The target was an FeS cluster biogenesis domain-containing protein from Bacillales.

Target sequence: MNVKFSDRAVERLNQEPAIAYQLNPSLGGCSIGADWVTFVGMKELGSEMEQQLLSTNFKPVLLGHKSDHLFDEDLVLDFNPSKSTFILKSNSQIYTAYMKLEYRN

Starting minibinder sequence: MSEEERIAERILELARKGEGRDEAIELMRELKRYIDRLPPEDQSPEAREKRRMHKRLLRQIYKAYFKRGQRELLMVFMEIFLEDQ

Predicted starting complex, target first:
Amino acid sequence: MNVKFSDRAVERLNQEPAIAYQLNPSLGGCSIGADWVTFVGMKELGSEMEQQLLSTNFKPVLLGHKSDHLFDEDLVLDFNPSKSTFILKSNSQIYTAYMKLEYRN
Amino acid sequence: MSEEERIAERILELARKGEGRDEAIELMRELKRYIDRLPPEDQSPEAREKRRMHKRLLRQIYKAYFKRGQRELLMVFMEIFLEDQ
């Protein structure tokens, strides 16, 4: 299972301090990132490597445990500069077009 | 239409009506049994197509519960489909 970051996603993410990312299904909730997939930036690599590490053309991506049951094998992470949102998709479908990058406290 | 698709359709109908919590849980367990019949080592084109269908059905159910704020059913979904059993 792998994630390909588009060129414009890489350009946008190079402006961020994150050295790795997480993708997880959301249980729902409040305010920011009101989509069923959360996109989280990590400023440090810690002992949180229990999650599945995905192959990428950019920085590491961690997938929530067993979440591969929800996603196709080949993923694309893109950026929409007009809306300042990230897009998670595959060849056959768009999973979400409205992810915002969030940071863990 | 496959049995998996029929089961998923009933789950989605119950979600739309906001009814049948226990029935929906039993249907999710039944769906899990059908999904688990597909051996993970089977790499045939037919098996790959079935896996794509299974993933699509699970996404549809998850998104329906998420959209409707049905947190308890999402937690049961995660227990059934997204944890080692």

All structures here were computed, and every binding outcome was inferred from them rather than measured.

The first trial made M78R in the binder's helix 4, where methionine lay against target L27. Evaluating the change suggested much better binding, and this design became the template, the base for further changes. Arginine kept the L27 contact and added a hydrogen bond to the backbone of target P25. Its long stem probably stood in for methionine while its tip reached a backbone carbonyl.

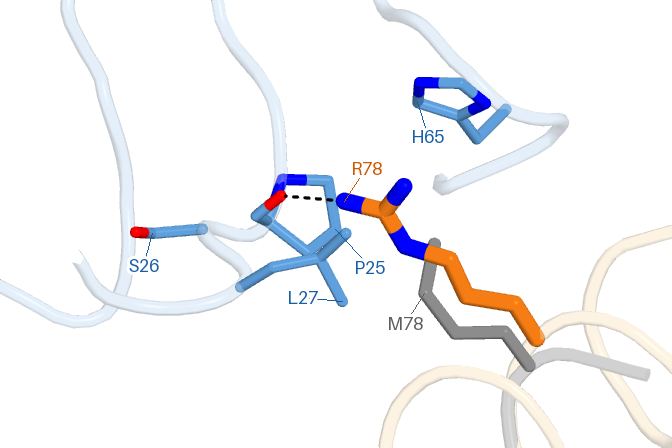
M78R is shown with the old side chain in gray, the new one in orange, and target P25, S26, L27 and H65 in blue. These views use one predicted model apiece and draw its polar contacts as dashes; some don't hold up in repeat predictions, and the text doesn't count them.

The second trial, R78E, replaced the arginine that touched target P25 and L27. It left a far weaker predicted binder and was dropped. The complex could not be modelled reliably, so the new contacts were unknown. Glutamate is shorter and, when charged, cannot donate a hydrogen bond to a carbonyl, which may explain the loss.

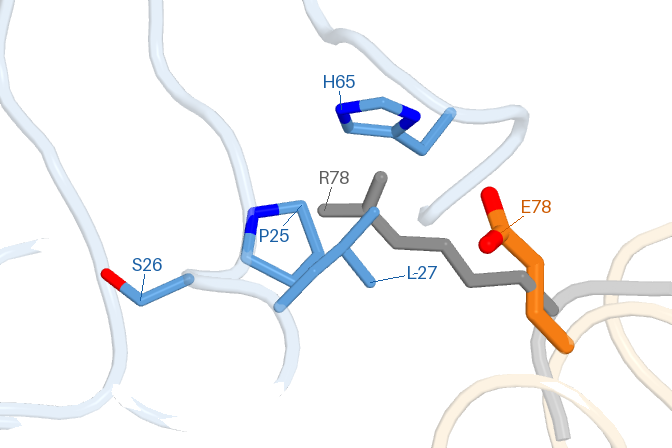
R78E is shown beside target P25, S26, L27 and H65.

The third trial, R78S, exchanged the same arginine at target P25 and L27 for a small polar residue. The prediction was a large regression from the template, so arginine stayed. Serine only grazed L27 and made no bond to P25, suggesting that a hydrogen-bond donor was of little use here without enough reach.

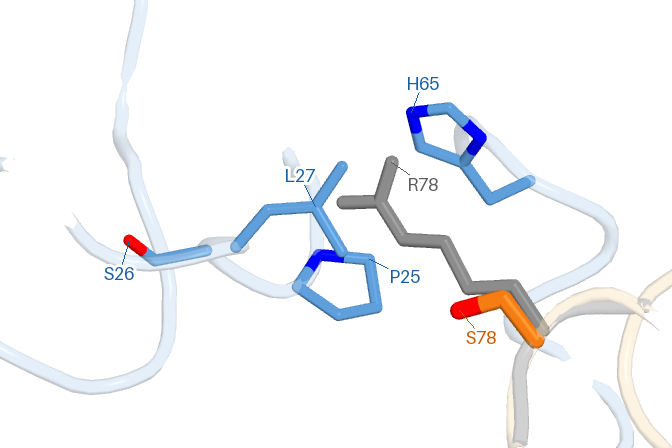
R78S is shown with target P25, S26, L27 and H65.

The fourth trial made K63V in helix 3, where the binder's lysine rested on target W36. With valine in the sequence, predicted affinity was higher, and the change joined the template. Valine also touched W36, although binder R59 lost its contact with target L70. A compact, nonpolar side chain probably suited the indole ring better than a flexible, charged one.

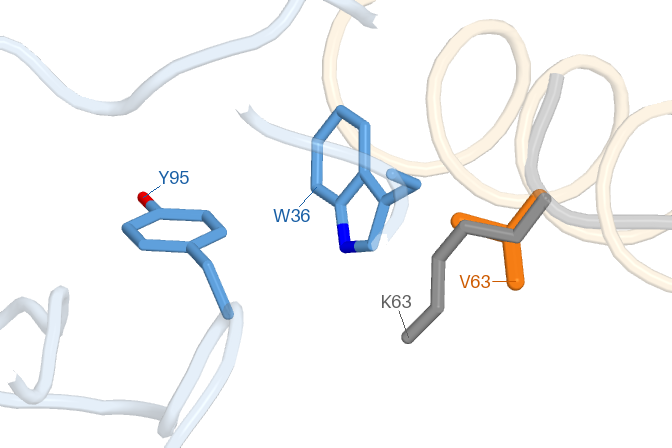
K63V is shown next to target W36 and Y95.

The fifth trial, Y62A, replaced a helix 3 tyrosine that touched target P25, W36 and L70 and hydrogen-bonded to the backbone of target S26. The binder was expected to grip far more loosely than the template, which kept its tyrosine. No dependable bound arrangement emerged. Alanine lacks both ring and hydroxyl, so it presumably gave up the nonpolar contacts and the hydrogen bond together.

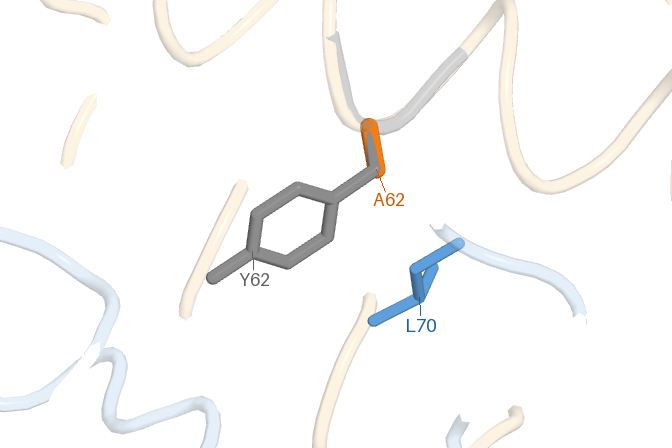
Y62A is shown near target L70, with the old binder overlaid on the new pose.

The sixth trial combined V76I and R78M in helix 4. The valine had no consistent contact with the target, while the arginine engaged target P25 and L27. Evaluation suggested much poorer binding, and neither change was kept. Isoleucine likewise found no lasting partner, methionine touched L27 without bonding to P25, and binder F81 lost a backbone hydrogen bond with target H69. R78M was the likelier cause, since the first trial had compared those two residues alone.

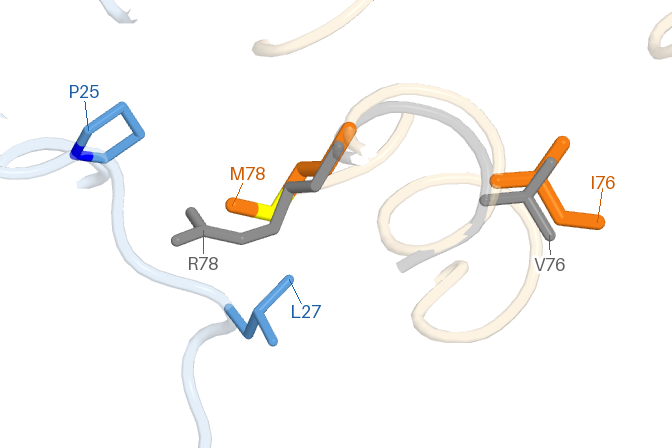
V76I and R78M are shown with target P25 and L27.

The seventh trial, Y62H, put a different ring where tyrosine met target P25, S26, W36 and L70. This left the design a much weaker binder in the prediction, and the template stood. Its placement on the target was too uncertain to read contacts from. Histidine, smaller and more polar, probably could neither cover the nonpolar surface nor reach as far as the tyrosine hydroxyl.

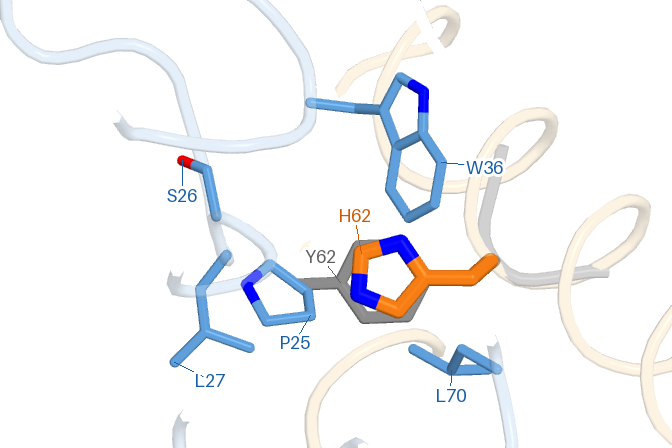
Y62H is shown among target P25, S26, L27, W36 and L70.

The eighth trial paired K55L with V63Y in helix 3. The lysine touched target H69 and hydrogen-bonded to the backbone of target F71, and the valine lay on target W36. The computed result was a large step back from the template, and both changes were discarded. No trustworthy complex was obtained. Leucine's side chain cannot form the lysine's hydrogen bond, and tyrosine may have crowded W36, but neither change was tested alone.

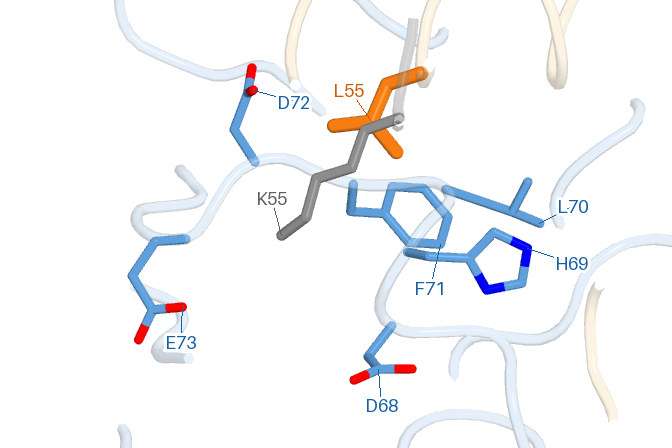
K55L is shown alongside target D68, H69, L70, F71, D72 and E73.

The ninth trial made V63R and E83D, replacing the valine on target W36 and a loop glutamate that only brushed target H65 and K66. Once both were in the sequence, predicted affinity was lower, so neither was carried forward. Arginine still met W36, and aspartate brushed K66. Binder R59 gained contact with target L70 and a salt bridge to target D72, and binder M75 reached target L27, while binder F81 lost its backbone bond with target H69. The result fitted a preference for valine over long, charged residues at binder position 63, though E83D could have contributed.

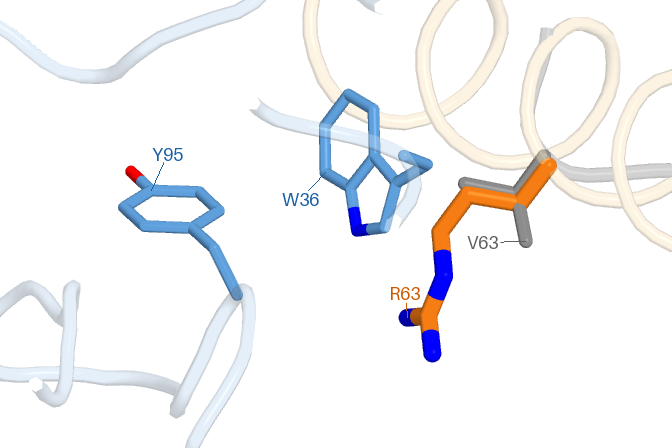
V63R is shown beside target W36 and Y95.

The tenth trial, Y62F, removed the hydroxyl from the tyrosine that bonded to the target's S26 backbone and lay against its P25, W36 and L70. The modelled grip was looser than the template's, and tyrosine was retained. Phenylalanine touched the same residues but lacked the hydrogen bond. The loss was milder than with alanine or histidine, suggesting that the large ring and the hydroxyl each contributed.

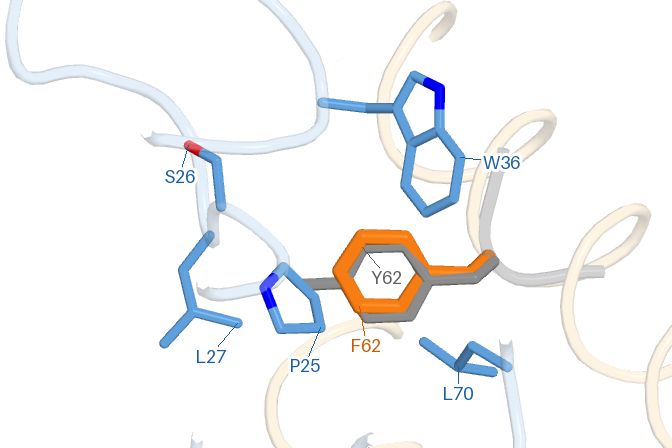
Y62F is shown with target P25, S26, L27, W36 and L70.

The eleventh trial made F66Y in helix 3, where phenylalanine nestled against target S26, L27, G28, D35 and W36. Evaluation suggested essentially unchanged binding, and the template kept phenylalanine. Tyrosine added a hydrogen bond to the D35 backbone but lost the L27 contact. Elsewhere, binder R59 settled against target Q93 and binder M75 against target L27. The gains may have been offset by the lost contact or the cost of taking a hydroxyl out of water.

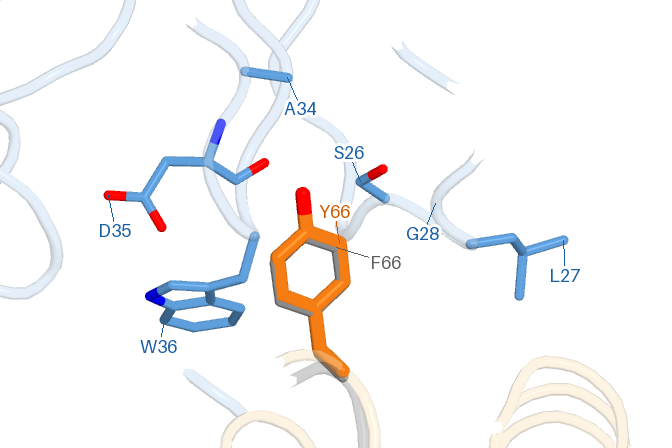
F66Y is shown among target S26, L27, G28, A34, D35 and W36.

The twelfth trial combined I35M, at a helix 2 position with no regular target contact, and L82T, at a helix 4 leucine touching target L70. The pair left a stronger predicted binder, and both entered the template. Methionine remained outside the interface, while threonine met target K66 instead of L70. Binder L58 gained contact with target H69, binder M75 with target L27, and binder R78 formed a hydrogen bond to target H65. Binder F81 lost its backbone bond with H69, and binder D84 its salt bridge to K66. The smaller residue at 82 may have let the helices settle differently, though this trial alone could not separate the changes.

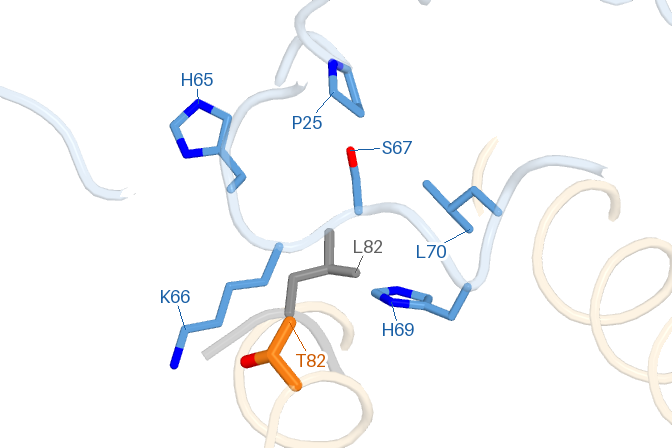
L82T is shown with target P25, H65, K66, S67, H69 and L70.

The thirteenth trial, M75I, replaced a helix 4 methionine that leaned on target L27. The prediction showed no real difference from the template, so methionine stayed. Isoleucine touched L27 too, suggesting that this contact tolerated more than one nonpolar shape.

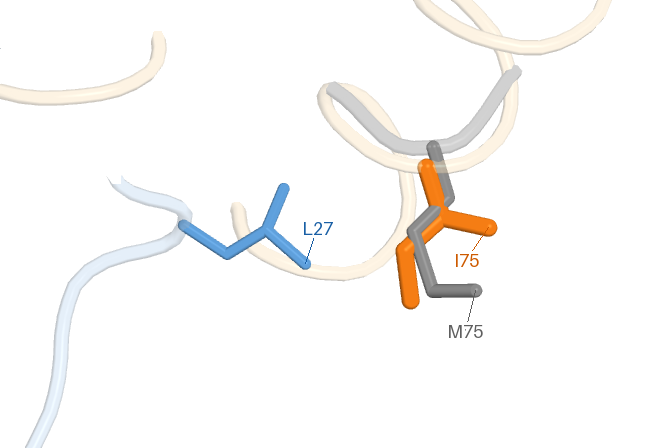
M75I is shown next to target L27.

The fourteenth trial, T82L, restored leucine where threonine touched target K66, leaving binder M35 in place. With leucine back, computed affinity was lower, and threonine was kept. Leucine returned to target L70, and the binder regained its F81 backbone bond and D84 salt bridge. However, binder L58 parted from target H69, binder Y62 from target L70, and binder R78 lost its bond to target H65. This supported crediting L82T for the earlier gain, perhaps because the contacts it allowed elsewhere outweighed those that came with leucine.

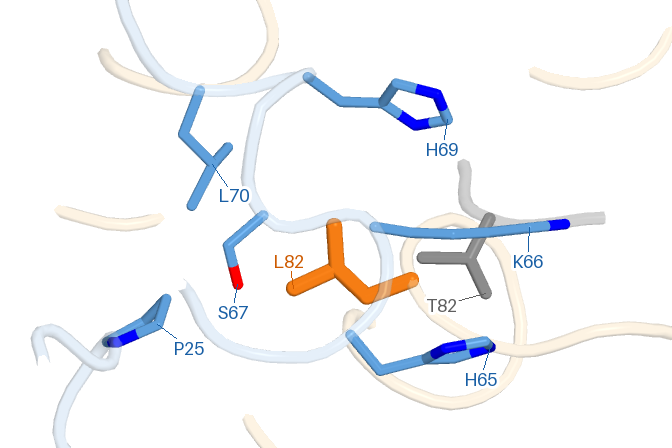
T82L is shown beside target P25, H65, K66, S67, H69 and L70.

The fifteenth trial, R78Q, replaced the arginine that now touched target L27 and hydrogen-bonded to both target H65 and the target's P25 backbone. The binder was predicted to hold on less tightly than the template, and the change was set aside. Glutamine bonded to target H69 instead, while binder F81 lost touch with H69 and binder F66 reached target A34. The shorter, neutral side chain apparently could not span arginine's partners, and its new bond did not compensate.

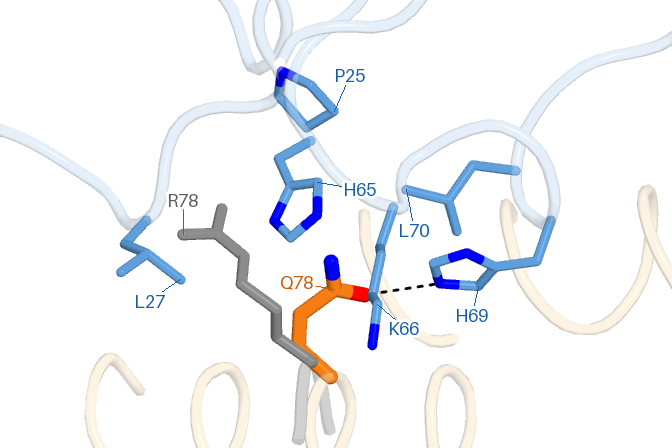
R78Q is shown among target P25, L27, H65, K66, H69 and L70.

The sixteenth trial made M75L and F81D in helix 4, where methionine touched target L27 and phenylalanine lay against target H69. Evaluation suggested much poorer binding, and neither was adopted. The binder could not be placed with any certainty. Trading an aromatic ring for a small, charged group seemed the likelier cause, since position 75 had tolerated isoleucine, but neither change was isolated.

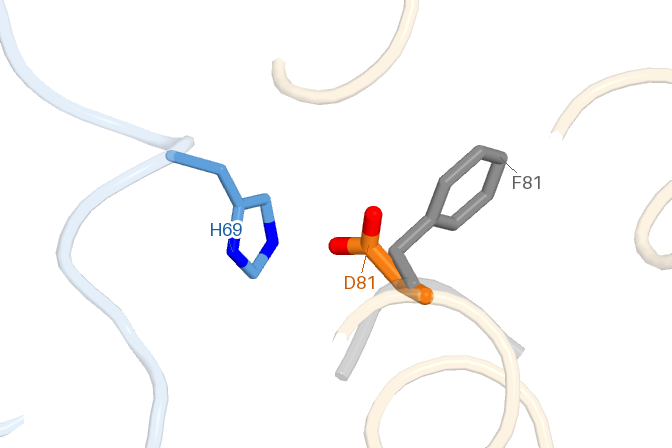
F81D is shown next to target H69.

The best design carried I35M, K63V, M78R and L82T. It was predicted to bind far better than the starting design, with a confidently modelled interface.

Final sequence: MSEEERIAERILELARKGEGRDEAIELMRELKRYMDRLPPEDQSPEAREKRRMHKRLLRQIYVAYFKRGQRELLMVFREIFTEDQ

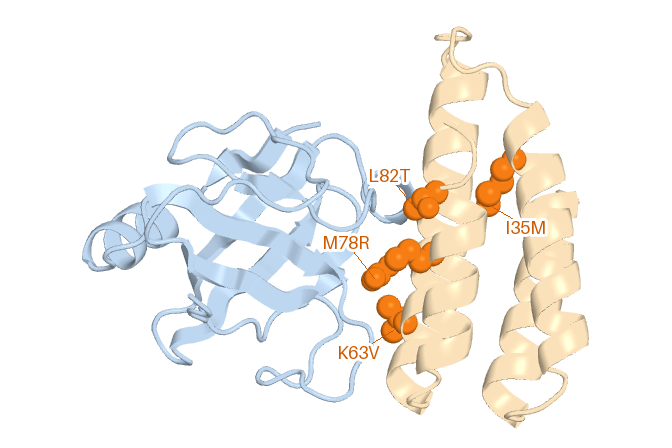
The whole final complex is shown with the target in pale blue, the binder in pale orange, and the side chains changed by I35M, K63V, M78R and L82T as orange spheres.

The predictions favored a binder whose helices 3 and 4 covered target L27, W36 and L70 while hydrogen-bonding to nearby target backbone. The clearest preferences were arginine at binder position 78, long enough to cross target L27 and bond to target P25 and H65, and tyrosine at 62, with a ring for the nonpolar surface and a hydroxyl for target S26. Compact residues did best at binder positions 63 (valine) and 82 (threonine). Position 66 accepted phenylalanine or tyrosine, and 75 methionine or isoleucine.

Binder K55, bonded to the backbone of target D68 and F71, and binder F81, against target H69, looked worth keeping, though that evidence came only from paired changes. Binder L58, R59, R71, L74 and F77 also lined the interface but were never varied. The predictions argued against shorter or acidic residues at binder position 78, smaller residues or loss of the hydroxyl at 62, leucine at 82, and probably long, charged side chains at 63.